# A nanobody against an IS200/IS605 family transposase

Target, an IS200/IS605 family transposase from the Bacteroidota/Chlorobiota group: MKCHLIFCIKYRRKILYGKFDDDIKTIFQSVADNSDFDIDIMETDKDHVHFLISYPPNLSVTSIVRKLKQESTIFAWKFHSYTLKQYFWKKRTLWSDGYFVCSIGEANPNTVREYIRNQG

Starting nanobody, numbered sequentially like the target: QVQLVESGGGVVQTGDSLMLSCTVSGHLFEKLSVGWFRQTPRKQREFVAAIDPSGSTTIYGNSVKGRFTVSRDNAKNMVYLRMNSLKPEDTAVYFCAVNLNFSLLTRGGRRLRYWGQGTQVTVSS

Backbone model:
């Protein structure tokens, strides 16, 4: 099965660039390597990440999202705490709660743009 | 993204030594575990050796234990495989791979995304 998956940085902080962007992508791929799903495509754009995910029918999208968010937050704070403290000073957070998900045939560019716009 | 390049392969005689190198791009290298694997045409990819980010934990495949040594230089973004007492059975394409999870490297490596292109080692009698 395949789906589009999008999550945004909490408060729409534009931190997905430079070294942090490279590292978060490496982290996401390492998480997928230790999981039953595959990341076919991964793209970032300053405050959000886009995935194309391949996964078996017995694995829920909710569990995939939880794993990607939880583990990437742990490793991002482990490796980049000084940078992240400047944006998230109360809690060790990274991603907004919610996510956008759709099957391959359902997503269109306008629907994705509207989701991203409404996350701010 | 992470890119890996192996070097140091070649043709050697039984009993010779050879050192392979793996250069890993990116500044997360010091956080990554690295594994060495080898592939022959007739067999599935075989685990050779793995090293954790600090270099203090190493694991070797049974067929190479005592003959091969893995090491790393985090300042140079490099991992090395020193192969001593080479045998014709060591003839293969050697690959390096990386992951944040050390134990995943020892589980056969099929799920790993970040691999080098490989370097050929040929041991003649």

All structures and outcomes here are computed predictions, not measurements.

## CDR3 position 100

Step 1 changes leucine 100 to tyrosine and leucine 112 to asparagine, and the modelled interface deteriorates sharply. The binder's Leu100 fills a largely hydrophobic patch formed by target Ile27, Ser30, Phe75 and Phe79, while Leu112 only grazes target Asp33. The variant has no reliable pose; tyrosine may be too bulky or polar for the patch.

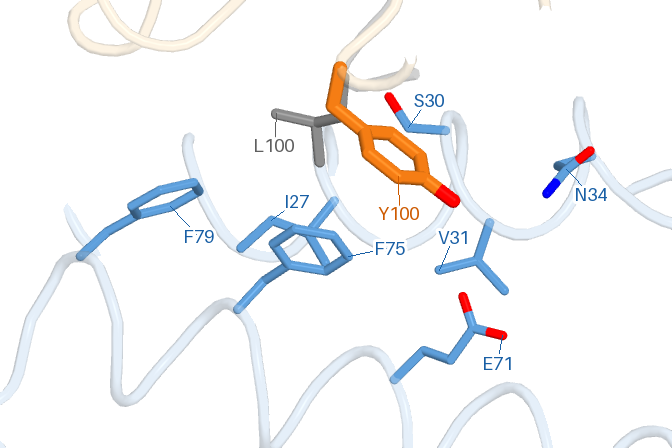
Leucine 100 to tyrosine, overlaid on the earlier pose near target Ile27, Phe75 and Phe79 (old side chain gray, new orange, target blue). Throughout, dashed lines are the polar contacts of just the one model drawn; a bond that most other predictions lack is treated as absent in the text.

Step 2, leucine 100 to aspartate with tyrosine 114 to histidine, greatly reduces predicted binding. No dependable pose emerges. Burying a charge against hydrophobic residues is probably costly, though Tyr114's packing on target Thr26 and Gln29 is also at stake.

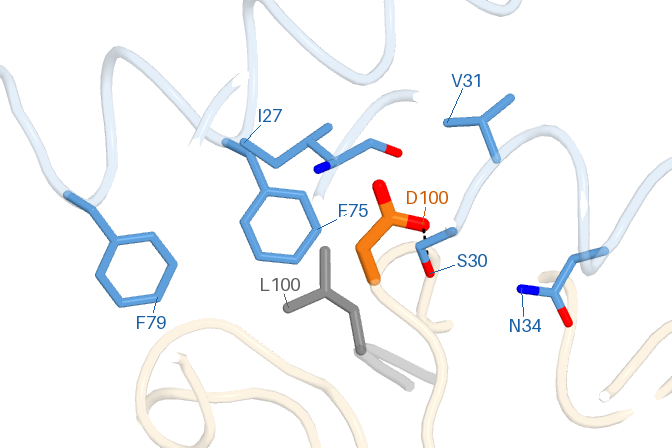
Leucine 100 to aspartate, near target Ile27, Phe75 and Phe79.

With leucine 100 to phenylalanine and leucine 112 to methionine in step 3, predicted binding is much reduced. The pose is again uncertain. Both replacements are hydrophobic, so shape may matter too. The starting design remains the running best.

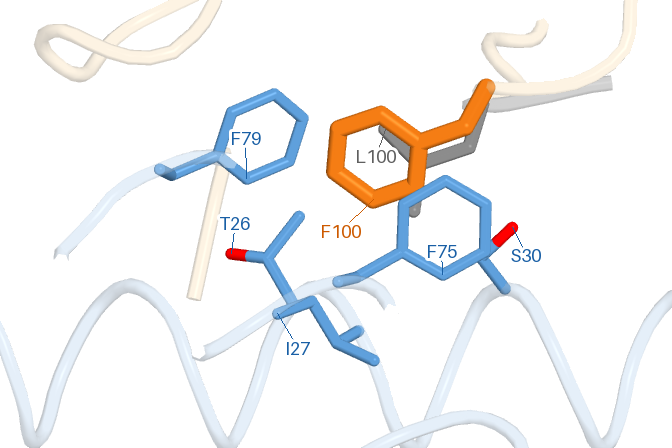
Leucine 100 to phenylalanine, near target Ile27, Phe75 and Phe79.

## Around target Asp33 and Asp38

Step 4 changes lysine 31 to arginine and arginine 111 to lysine, and the modelled interface improves. Arg31 still rests on target Phe79. Lys111 keeps the salt bridge to target Asp38 and hydrogen bonds to the backbone of Ala32, Ser35 and Phe37, but now packs against Asp33 instead of bonding to it. Hydrogen bonds from binder His27 to target Asp23 and binder Arg113 to the target Ile39 backbone disappear, so the contacts do not explain the gain. Both changes carry forward.

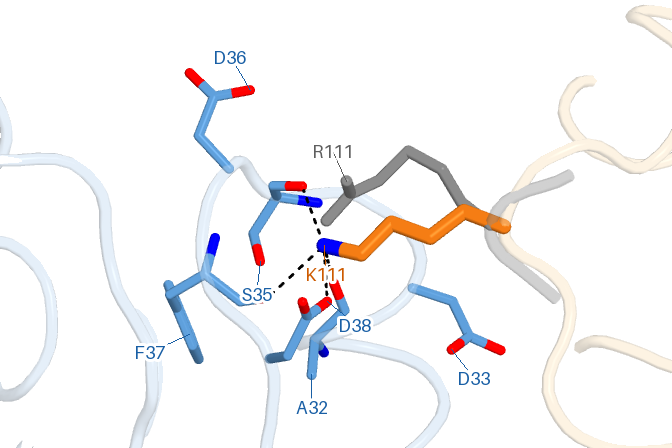
Arginine 111 to lysine, near target Ala32, Ser35, Phe37 and Asp38.

In step 5, leucine 104 to tyrosine and lysine 111 to glutamine leave predicted binding greatly reduced. Tyr104 keeps contact with target Asn34 but not Asp33. Neutral Gln111 loses the salt bridge and backbone bonds, which is the likelier cause. New hydrogen bonds from binder Asn99 and Leu100 do not compensate.

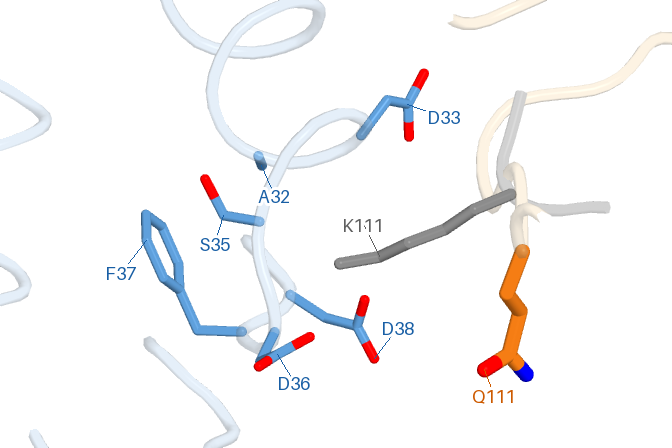
Lysine 111 to glutamine, near target Asp33 and Asp38.

Step 6 pairs asparagine 99 to valine with leucine 112 to isoleucine, and the modelled interface deteriorates badly. The variant cannot be placed with confidence. Asn99 packs on target Ser30 and hydrogen-bonds to Asp33, a bond that valine's side chain cannot make.

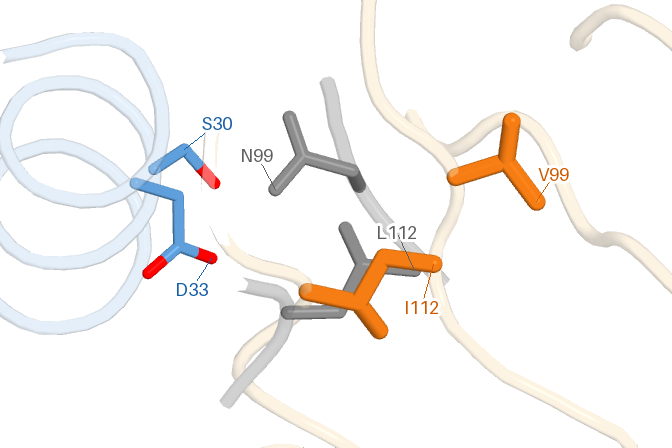
Asparagine 99 to valine and leucine 112 to isoleucine, overlaid on the earlier pose near target Ser30 and Asp33.

Arginine 107 to asparagine and leucine 112 to arginine, in step 7, sharply reduce predicted binding. Position 107 loses its faint contact with target Asn34, and Arg112 merely brushes Asp33. Binder Leu104 and Lys111 stop packing on target Asp33, and Arg113 leaves Gln29. Despite new bonds to target Ser30, this suggests an unfavorable shift of the loop.

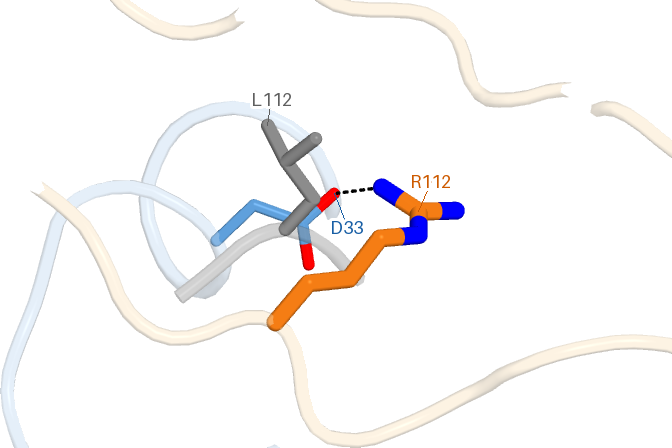
Leucine 112 to arginine beside target Asp33, with the old binder overlaid on the new pose.

## CDR3 along target Ser30 to Asn34

Step 8 changes leucine 100 to proline and leucine 104 to phenylalanine; the modelled interface deteriorates severely. No trustworthy pose is found. Proline may distort the loop and underfill the hydrophobic patch, and phenylalanine may crowd target Asp33 and Asn34.

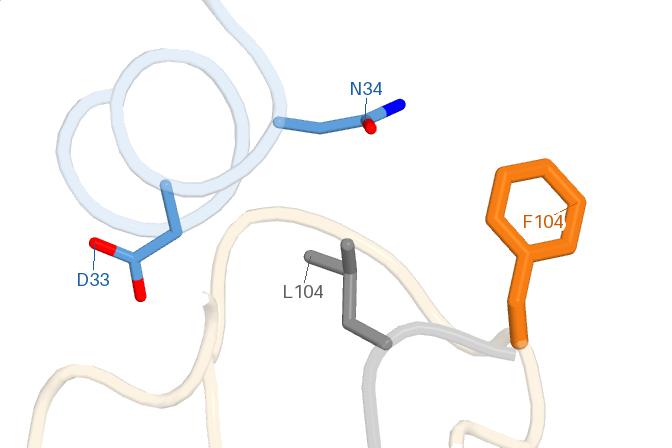
Leucine 104 to phenylalanine, overlaid on the earlier pose near target Asp33 and Asn34.

Step 9 changes asparagine 101 to phenylalanine and leucine 104 to valine; predicted binding is improved. Asn101 hardly reaches target Asn34, whereas Phe101 lies against Ser30, Val31, Asn34 and Phe75. Val104 retains the packing on Asp33 and Asn34. Hydrogen bonds form from the binder's Leu100 backbone to target Ser30 and from its Arg107 to target Asn34. The ring plausibly extends the hydrophobic contact, though its effect is not isolated. This becomes the running best.

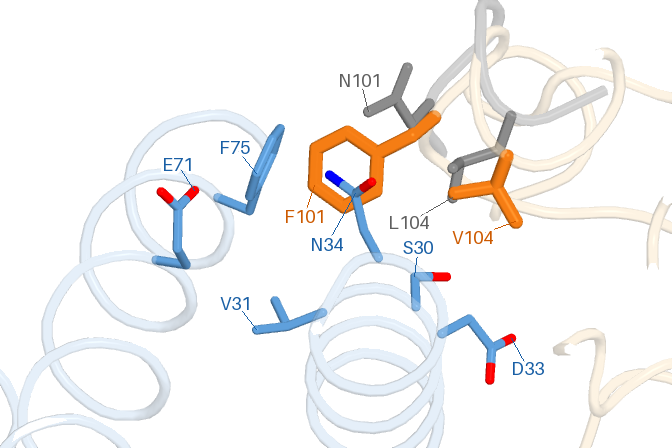
Asparagine 101 to phenylalanine and leucine 104 to valine, near target Val31, Asp33, Asn34 and Phe75.

## CDR1 and CDR3

Predicted binding is reduced in step 10 by histidine 27 to lysine with lysine 111 to arginine. His27, again hydrogen-bonded to target Asp23 in the running best, gives way to a lysine close to target Lys19. Arg111 preserves the lysine's contacts and adds packing on target Asp36, so repulsion at position 27 seems the more probable cause.

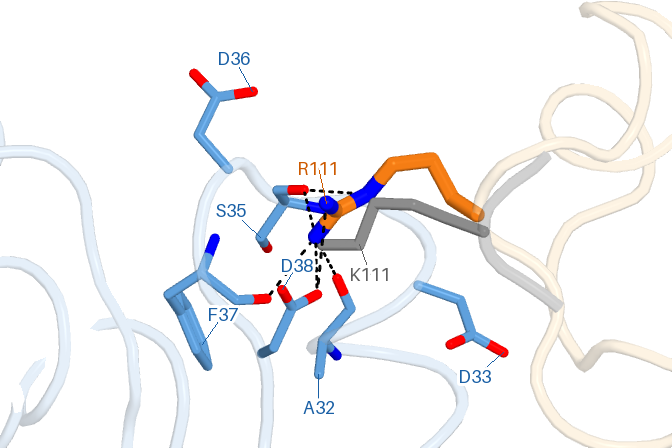
Lysine 111 to arginine, near target Asp33, Asp36 and Asp38.

Step 11 combines asparagine 99 to threonine, leucine 100 to phenylalanine and arginine 107 to lysine, and predicted binding is heavily reduced. Phe100 does occupy the patch here, even reaching target Thr26, but binder Leu28 loses that residue. Thr99 bonds to target Ser30 instead of Asp33, and Lys107 drops the bond to Asn34. Any of these could contribute.

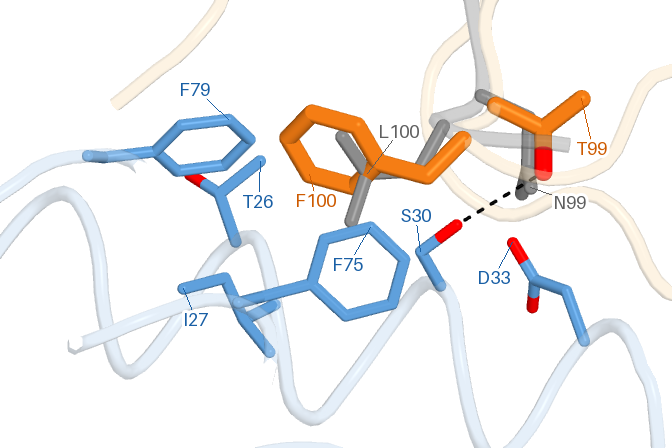
Leucine 100 to phenylalanine and asparagine 99 to threonine, near target Thr26, Ser30, Asp33 and Phe75.

With valine 34 to alanine, serine 103 to alanine and leucine 105 to isoleucine in step 12, the modelled interface improves. None of the new side chains touches the target consistently, and Ser103's slight contact with target Asn34 is gone. Binder Leu32 now packs on target Thr26, so the benefit may come indirectly, through loop shape. All three changes enter the running best.

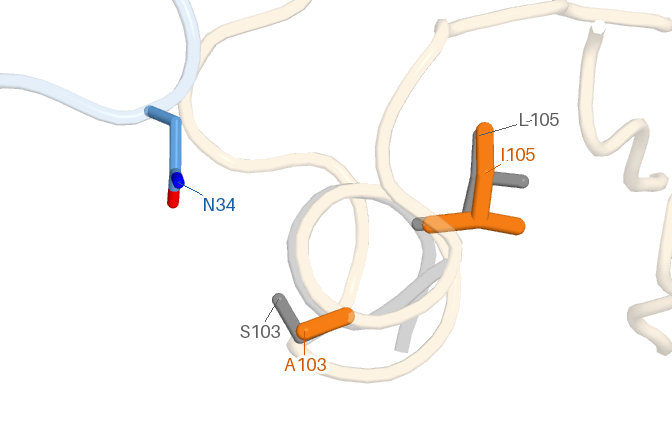
Serine 103 to alanine and leucine 105 to isoleucine, with target Asn34.

Step 13 brings leucine 32 to arginine, phenylalanine 101 to methionine and arginine 107 to lysine, and the modelled interface deteriorates steeply. The pose becomes unreliable. The replaced residues contact target Thr26, the Val31 and Phe75 surface, and Asn34 respectively, so blame cannot be assigned to one.

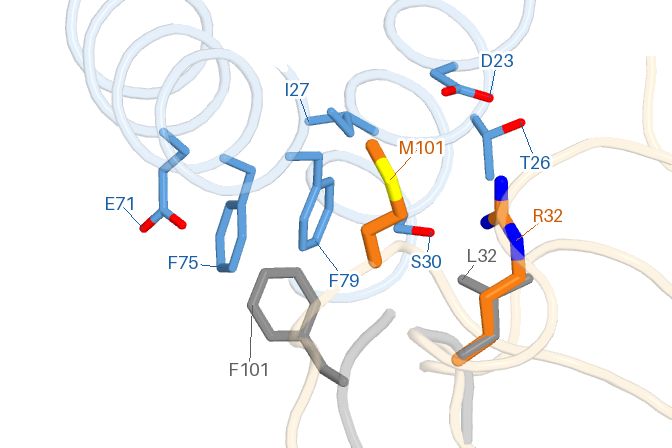
Phenylalanine 101 to methionine and leucine 32 to arginine, overlaid on the earlier pose near target Thr26, Ser30 and Phe75.

After phenylalanine 102 to leucine and arginine 113 to lysine in step 14, predicted binding is essentially unchanged. Position 102 makes no lasting contact either way. Lys113 keeps the packing on target Gln29 and the bond from its own backbone to Asp33, as suits a similarly long side chain. Neither change is kept.

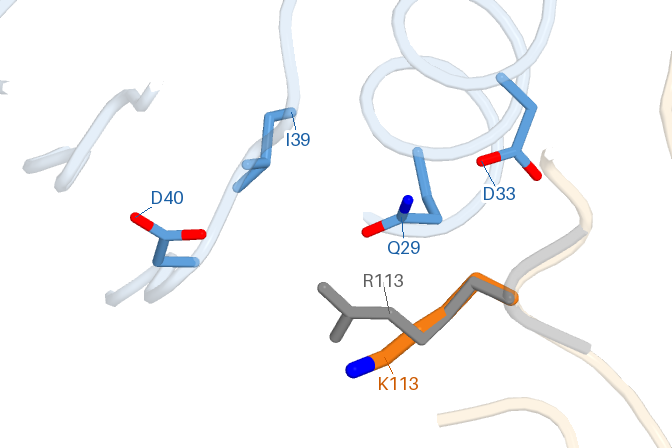
Arginine 113 to lysine, near target Gln29 and Asp33.

Step 15, leucine 100 to tryptophan with arginine 113 to asparagine, leaves predicted binding far reduced. There is no credible pose. Tryptophan may overfill the patch, and asparagine may be too short to pack on target Gln29.

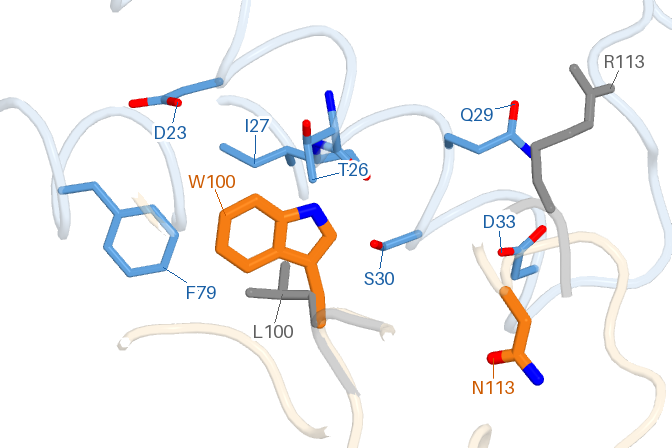
Leucine 100 to tryptophan and arginine 113 to asparagine, overlaid on the earlier pose near target Ile27, Gln29 and Phe79.

## What the target wants

The best design comes from step 12 and carries the changes of steps 4, 9 and 12. Its modelled interface is confident and greatly improved over the start.

Final nanobody: QVQLVESGGGVVQTGDSLMLSCTVSGHLFERLSAGWFRQTPRKQREFVAAIDPSGSTTIYGNSVKGRFTVSRDNAKNMVYLRMNSLKPEDTAVYFCAVNLFFAVITRGGRKLRYWGQGTQVTVSS

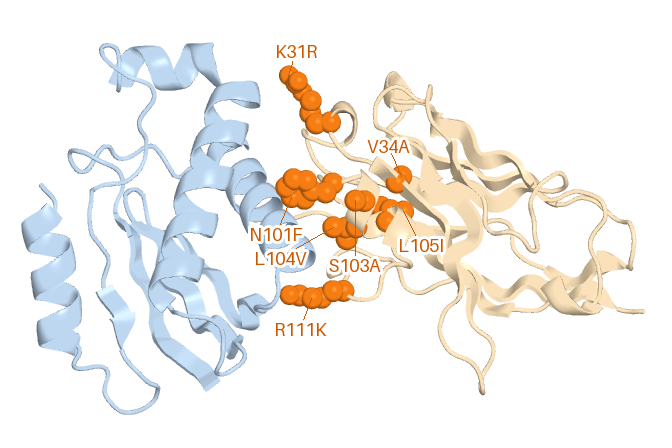
The final complex, target pale blue and binder pale orange, with changed side chains as orange spheres.

The predictions favor hydrophobic side chains on the target's Ile27, Val31, Phe75 and Phe79 surface: leucine at binder position 100 and phenylalanine at 101. They favor a positive charge at 111, where lysine meets target Asp38 and nearby backbone carbonyls. Binder Asn99 and Arg107 supply hydrogen bonds to target Asp33 and Asn34, with a modest aliphatic residue at 104 and arginine or lysine at 113. Binder Leu28, Leu32 and Tyr114 cover target Thr26.

The predictions argue against aromatics, aspartate or proline at 100, aromatics at 104, a neutral residue at 111, and lysine at 27 beside target Lys19. Replacing Asn99, Arg107 or Leu112 also fares poorly each time, although Leu112 scarcely meets the target. Because every step combines changes, these preferences remain inferences.